# Redesigning a minibinder for an Actinomycetes flavin oxidoreductase

Target sequence: MTTAPHPSEPDRDVAHPAEAASLDGALDRESFGALFRRHPAGVAVVTLLDDGVPVGFTATSVISVSAQPAVLAFSINDTSSSWPAVSRAESVTINLLAADQRQVSTVFATSGVDRFAQADWQQLPTGEPVLRGTSGWISGHVLQRVPAGGSHLVLVAADRAQVFDAEPLVYRNRAYHQLIEYEI

Starting binder sequence: MRLKRKGNEIEFRLSDGMILIVYLDEGEQPPYDASVNVTIEYSDGSKKTYFIEIDDEEYDELKESLDDDEAFVEKVMELLEEAEEDDDYVVIEQ

Folding the sequences together gives this model.
Amino acid sequence: MTTAPHPSEPDRDVAHPAEAASLDGALDRESFGALFRRHPAGVAVVTLLDDGVPVGFTATSVISVSAQPAVLAFSINDTSSSWPAVSRAESVTINLLAADQRQVSTVFATSGVDRFAQADWQQLPTGEPVLRGTSGWISGHVLQRVPAGGSHLVLVAADRAQVFDAEPLVYRNRAYHQLIEYEI
Amino acid sequence: MRLKRKGNEIEFRLSDGMILIVYLDEGEQPPYDASVNVTIEYSDGSKKTYFIEIDDEEYDELKESLDDDEAFVEKVMELLEEAEEDDDYVVIEQ
Repeated sequence: MTTAPHPSEPDRDVAHPAEAASLDGALDRESFGALFRRHPAGVAVVTLLDDGVPVGFTATSVISVSAQPAVLAFSINDTSSSWPAVSRAESVTINLLAADQRQVSTVFATSGVDRFAQADWQQLPTGEPVLRGTSGWISGHVLQRVPAGGSHLVLVAADRAQVFDAEPLVYRNRAYHQLIEYEI
Repeated sequence: MRLKRKGNEIEFRLSDGMILIVYLDEGEQPPYDASVNVTIEYSDGSKKTYFIEIDDEEYDELKESLDDDEAFVEKVMELLEEAEEDDDYVVIEQ
């Protein structure tokens, strides 16, 4: 009777979870997108400086990874116009948009416009752009950029944060929402 | 009409002196769809940019038409008209 390999055992005939896995047989793009379009997402804008120039883009992939040490992540498509800047960045700010910031979300998702001319923003003492009127923001330094399909997962050690009273902006199914507390 | 291309940006000069600039954007990640951004530059130098979300099939059809400028522009203008009729677009003025 054979048993599954034990991680502390020297017998390594079976591939370990840390090794790269195949993408063969993965779910097709349309099915994957259809599912995740229904999954509600908080809306954020990632902002950074690239050689003194402010860069920012709308993201719905921001996740909390660890509370201590404080680590967050977000993903960015390799074809994004912002990816070159993110690939070089030492630090970023994650701006959690407020419910009344739908236009900010769209501006930072739109190519061919001067996004920062359309936005109300300031700089941190360390230089990173920060959007005003948000529900909060976190700034931090990049730990790692992990290739993942046609994207990168960017891990960030959080260095500073501010929380404000504004309610968050939510995106689902091609529409923006605000939260309504479940009736008690 | 006169057209220029720079990657995913296609510039189209209208007969009245306006310039149409079209960007195809595959989209960052779900839940966001792909988009087409249409910038109209008016003769006075002012600009309007339309942000139009499109589904994957529409994106693929637009991308396949990139080698036929007249067909591409025609499809983009149809999307713009539909978006304006449905009031389902964003205008950014500069």

All structures and binding outcomes here come from computation rather than measurement.

## Candidate 1: I92L

The binder's strand residue Ile92 nestles against target Val107, Thr110, Val113 and Gln118. Suppose it becomes leucine. Is binding predicted to drop?

Prediction: Yes, it is expected to drop.

The variant has no reliable modelled placement on the target. Since leucine and isoleucine differ only in branching, this patch may be sensitive to shape.

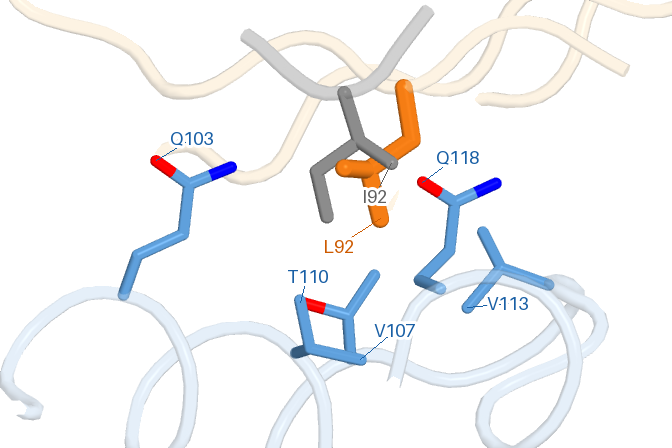
I92L near target Val107, Thr110, Val113 and Gln118, with the old side chain gray, the new one orange and target residues blue. Only one of the repeated predictions is pictured each time, with dashes for its possible hydrogen bonds; the text follows the consensus of the predictions, so the two can differ.

## Candidate 2: V90T

On the same binder strand, Val90 rests against target Thr106. Which should bind more tightly, the V90T variant or the starting design?

Prediction: Neither; they look about equivalent, and valine stays.

Threonine keeps the contact, probably because it has nearly the same shape. Binder Gln94 also gains a hydrogen bond to the backbone of target Asp114, without evident benefit.

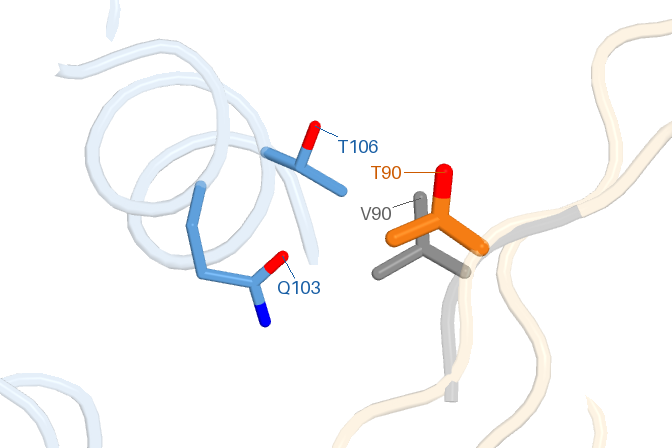
V90T beside target Gln103 and Thr106.

## Candidate 3: F51T

The binder's strand residue Phe51 lies against target Thr106, Ala109 and Thr110. Does substituting threonine enhance binding?

Prediction: No, it reduces modelled binding.

No dependable bound arrangement emerges. A small, polar side chain plausibly cannot cover the surface that the ring does.

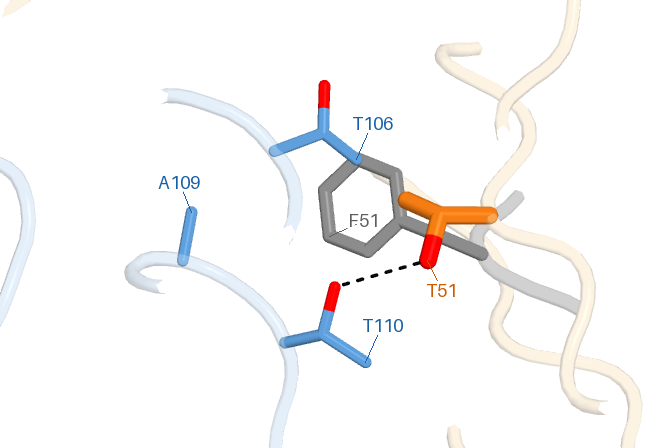
F51T beside target Thr106, Ala109 and Thr110.

## Candidate 4: D25G + D33S + F51V

In the binder's loop, Asp25 grazes target Ala109 and Ser111, while Asp33 forms salt bridges with target Arg37 and Arg174. Suppose they become glycine and serine, and valine replaces the binder's Phe51 ring. Is binding predicted to fall?

Prediction: Yes, it is expected to fall.

The binder's placement becomes uncertain. Lost salt bridges, reduced packing or a floppier loop could each contribute.

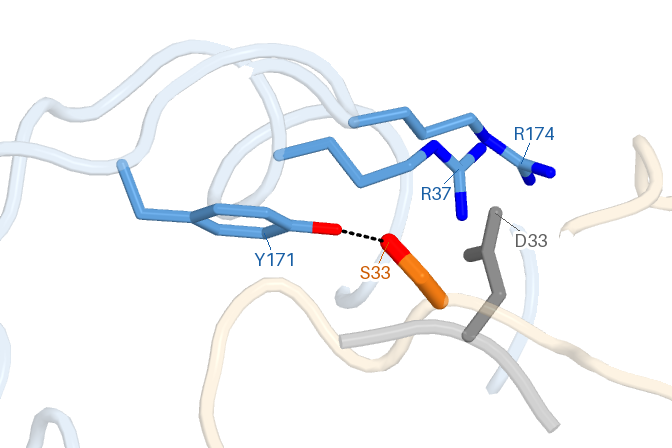
D33S near target Arg37, Tyr171 and Arg174.

## Candidate 5: D33Y

Here only binder Asp33, the partner of target Arg37 and Arg174, changes. Which should bind more tightly, the tyrosine variant or the starting design?

Prediction: They come out about even, so aspartate stays.

Tyrosine gives up the salt bridges but leans on target Arg37. Either ring packing compensates, or those bridges contribute little.

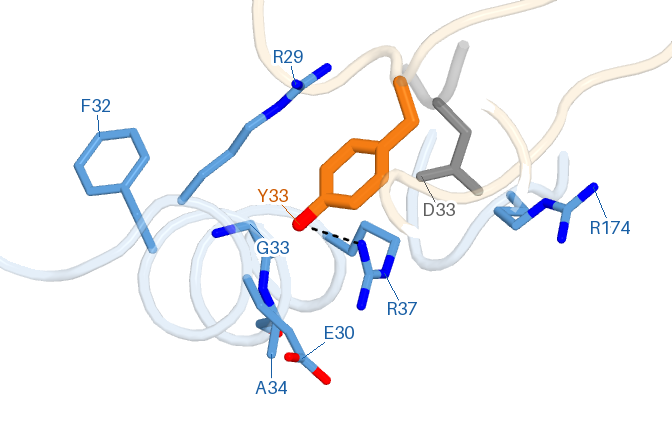
D33Y among target Arg29, Phe32, Arg37 and Arg174.

## Candidate 6: E28K + D33T + E53D

The binder's loop residue Glu28 makes a backbone hydrogen bond to target Asn77, its Asp33 pairs with the target arginines, and its strand residue Glu53 hydrogen-bonds to target Tyr171. Does changing them to lysine, threonine and aspartate enhance binding?

Prediction: No, computed binding weakens.

There is no trustworthy complex to inspect. Charge changes in the loop or a shorter reach at binder position 53 might be responsible.

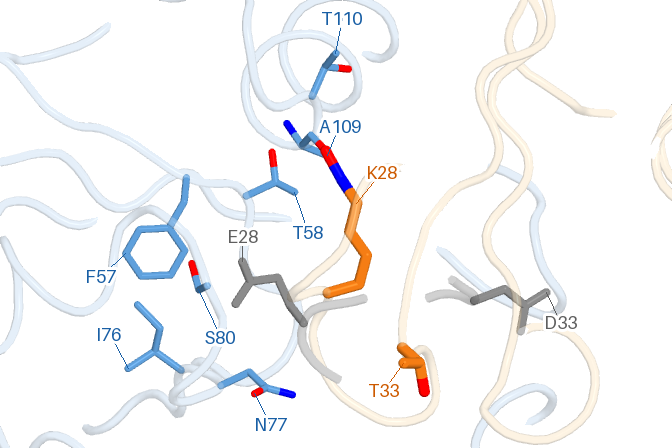
E28K + D33T with target Phe57, Thr58, Asn77 and Thr110.

## Candidate 7: Q94S

The binder's last residue, Gln94, touches target Val113. If it shrinks to serine, is binding predicted to drop?

Prediction: No, it should stay about level. The starting design remains the best design so far.

Serine makes no lasting contact. Meanwhile, binder Gly27, Glu28 and Gln29 gain hydrogen bonds to target Arg29, Thr79 and Asn77, respectively. These may offset the loss, or the terminal contact may matter little.

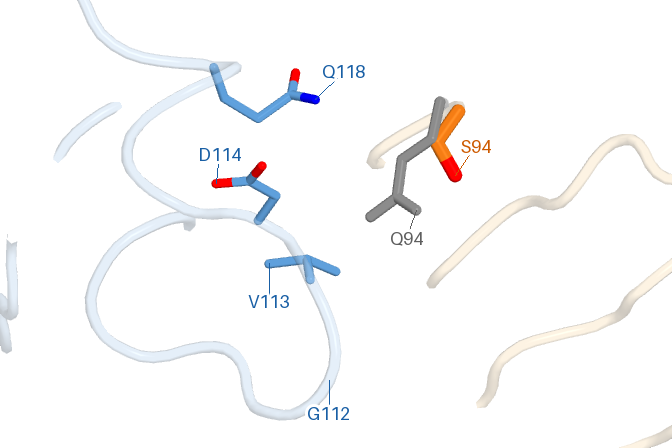
Q94S near target Gly112, Val113, Asp114 and Gln118.

## Candidate 8: E53Q

Binder Glu53, which hydrogen-bonds to target Tyr171, becomes its neutral counterpart, glutamine. Which should bind more tightly, this variant or the starting design?

Prediction: The variant, by a wide margin. It becomes the best design so far.

Glutamine keeps the hydrogen bond and also contacts target Arg174. Binder Asp56 gains a salt bridge to target Arg37, and binder Gln94 hydrogen-bonds to the target backbone at Gly112 and Asp114.

Removing an acid near an arginine may seem unhelpful, but an amide costs less to pull out of water than a carboxylate. That may explain the gain, especially as the side chain keeps its reach.

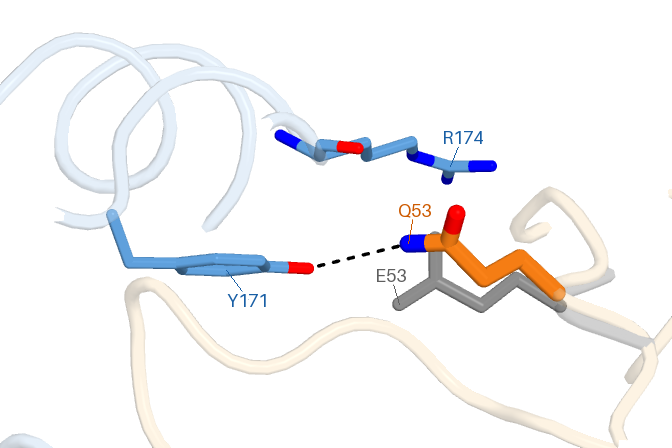
E53Q beside target Tyr171 and Arg174.

## Candidate 9: Q29N

The binder's loop residue Gln29 only brushes target Ser75. Does shortening it to asparagine enhance binding?

Prediction: No, modelled binding is essentially unaltered, and glutamine stays.

Asparagine settles against target Asn77 and hydrogen-bonds to its backbone. The contacts alone do not explain why this brings no gain.

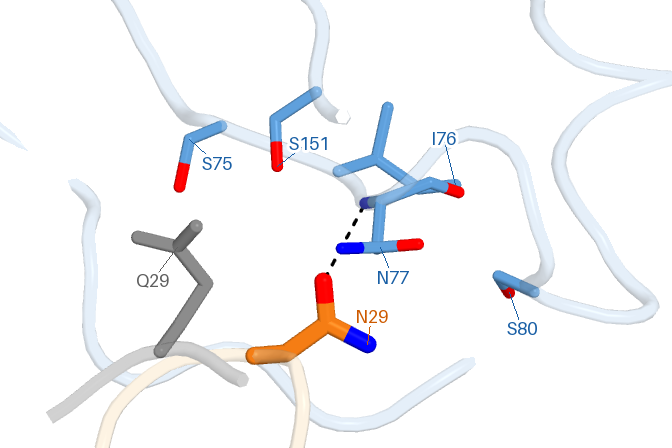
Q29N near target Ser75, Ile76 and Asn77.

## Candidate 10: D55S + I92V + E93R

The binder's loop residue Asp55 skims target Arg174. On its last strand, Ile92 covers target Val107, Thr110, Val113 and Gln118, while its Glu93 just reaches that glutamine. With serine, valine and arginine in their places, is binding predicted to drop?

Prediction: Yes, a steep drop is expected.

Binder Arg93 makes a backbone hydrogen bond to target Gln118, but the valine no longer reaches target Val107 or Thr110. Binder Gln94 also loses its hold on target Gly112, Val113 and Asp114. Given the I92L result, poorer packing is a reasonable suspect, although the valine's effect is not isolated.

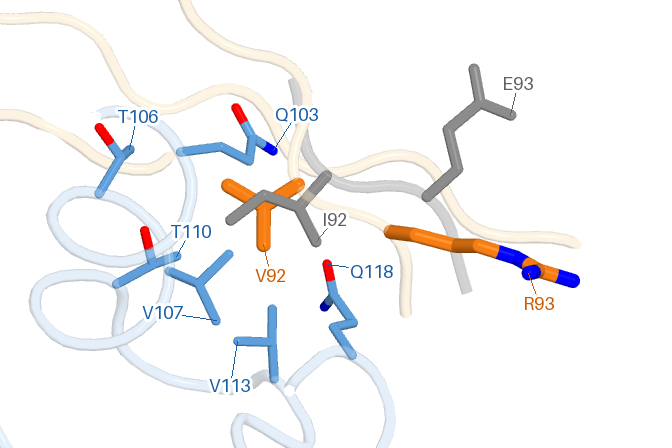
I92V + E93R near target Val107, Thr110, Val113 and Gln118.

## Candidate 11: E28I

In the best design so far, binder Glu28 makes only glancing contact with target Asn77. Which should bind more tightly, that design or a variant with isoleucine here?

Prediction: The variant. E28I is carried forward alongside E53Q.

The binder shifts, and isoleucine meets target Tyr171 and Tyr176, whose rings probably suit a nonpolar side chain. Binder Asp25 and Glu26 gain hydrogen bonds to target Ser111 and Asn77, respectively. In exchange, binder Pro31 leaves target Tyr171, and binder Asp33 stops packing against target Arg37 and Arg174.

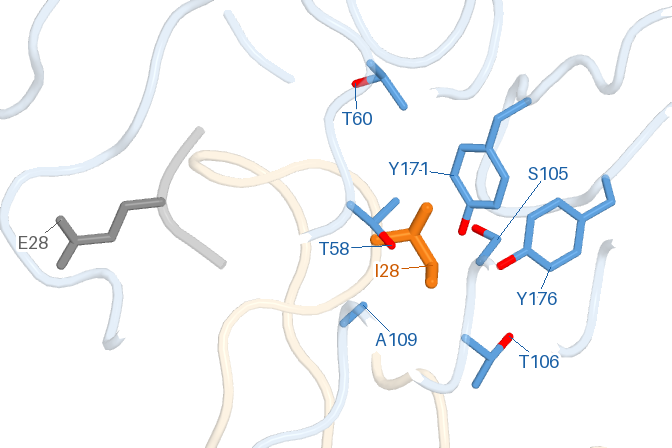
E28I near target Thr58, Thr60, Tyr171 and Tyr176, with the old binder overlaid on the new pose.

## Candidate 12: I28S

Binder Ile28 now sits against target Tyr171 and Tyr176. Does a small, polar serine here enhance binding?

Prediction: No, computed binding declines, so isoleucine stays.

The binder moves again, and serine hydrogen-bonds to target Asn77. Binder Pro31 and Asp33 pick up contacts with target Tyr171, but binder Asp25 and Glu26 lose their recently gained hydrogen bonds. This suggests that nonpolar bulk at position 28 helps seat the whole loop.

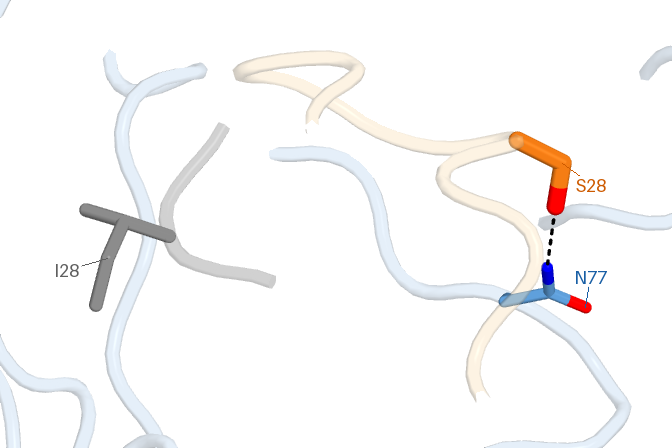
I28S beside target Asn77, with the old binder overlaid on the new pose.

## Candidate 13: E26D + A34E + F51H

In the binder's loop, Glu26 hydrogen-bonds to target Asn77 and Thr79, while binder Ala34 has no stable partner. Binder Phe51 now rests on just Thr106 of the target. If they become aspartate, glutamate and histidine, is binding predicted to drop?

Prediction: No, it is expected to rise. All three substitutions join the best design so far.

Binder Asp26 hydrogen-bonds to target Ser81 and Ser111 and forms a salt bridge with target Arg115. Binder Glu34 lies against target Arg37, Tyr171 and Arg174, hydrogen-bonding to the tyrosine. Binder His51 contacts target Thr106 and Ala109 and hydrogen-bonds to the neighboring Thr110. Elsewhere, binder Ile28 trades target Tyr176 for Thr58 and Thr60.

The acids plausibly complement the target's arginines, while histidine adds polarity and, unlike threonine, retains a flat ring. No single substitution can take the credit.

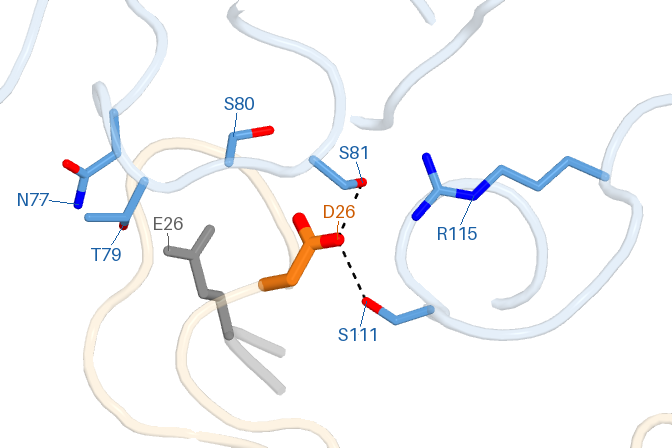
E26D among target Asn77, Thr79, Ser81, Ser111 and Arg115.

## Candidate 14: D25L

The binder's loop residue Asp25 now lightly touches target Thr79. Which should bind more tightly, a leucine variant or the best design so far?

Prediction: The best design so far.

Leucine presses against target Thr79 and makes a backbone hydrogen bond to target Ser111, so its contacts do not explain the decline. A greasy side chain may simply be ill-suited to these polar surroundings.

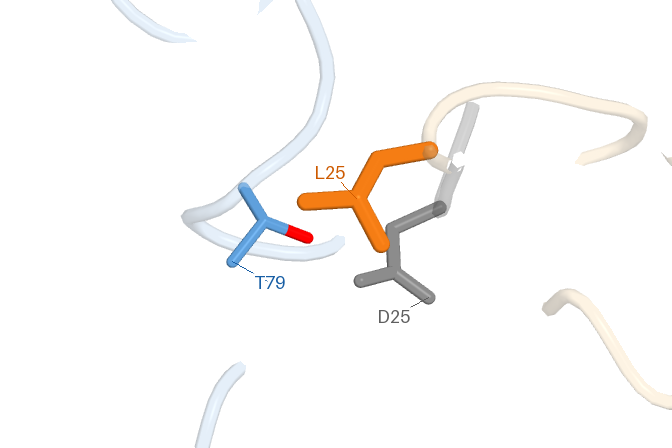
D25L beside target Thr79.

## Candidate 15: E93S

The binder's strand residue Glu93 makes a backbone hydrogen bond to target Gln118. Does substituting serine enhance binding?

Prediction: No, modelled binding is about the same, and glutamate stays.

Serine keeps the bond. Because it runs through the backbone, the side chain probably matters little.

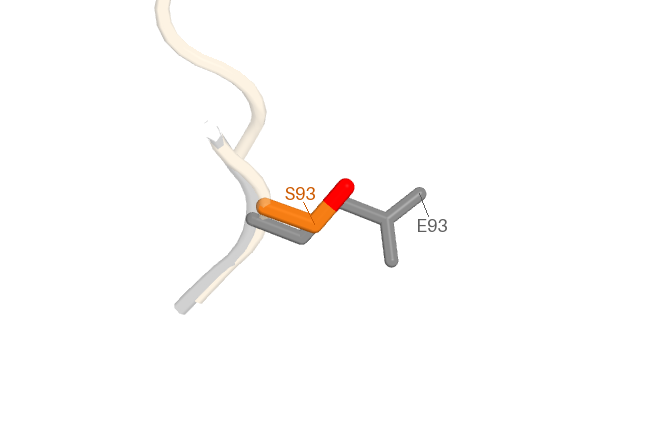
The E93S substitution in the binder.

## The final design: E26D + E28I + A34E + F51H + E53Q

Candidate 13 is the best overall, with predicted binding far better than that of the starting design.

Final binder sequence: MRLKRKGNEIEFRLSDGMILIVYLDDGIQPPYDESVNVTIEYSDGSKKTYHIQIDDEEYDELKESLDDDEAFVEKVMELLEEAEEDDDYVVIEQ

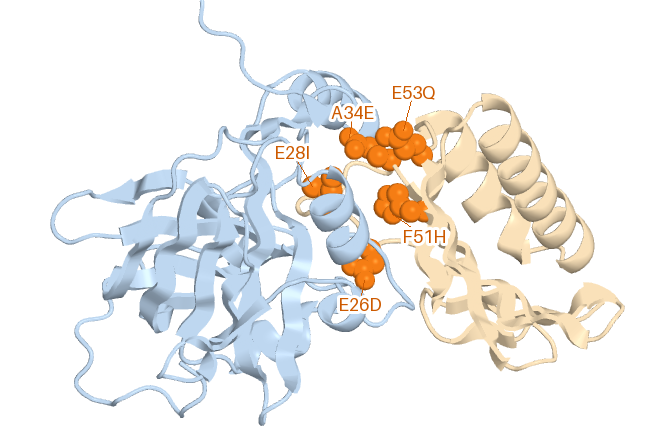
The final complex, with the target pale blue, the binder pale orange and side chains that differ from the start as orange spheres.

## What this target wants from a binder

On the binder's strands, the predictions favor isoleucine at 92, fitted against target Val107, Thr110, Val113 and Gln118, and a ring at 51 beside target Thr106. At binder position 53, they strongly favor neutral glutamine over glutamate; in the final model it hydrogen-bonds to the backbone of target Arg174.

In the binder's loop, they favor nonpolar isoleucine at 28, against target Thr58, Thr60 and Tyr171. Acids at 26 and 34, facing target arginines, are favored as a package with histidine at 51. The binder's unchanged Gln29 pairs with the backbone of target Thr58 and Thr60, and its Tyr32 meets target Phe32 and Phe36, though that tyrosine's importance is untested.

Binder positions 29, 33, 90, 93 and 94 each tolerate a single substitution without predicted gain. The predictions argue against leucine at 25 or 92, serine at 28, and giving up the ring at 51.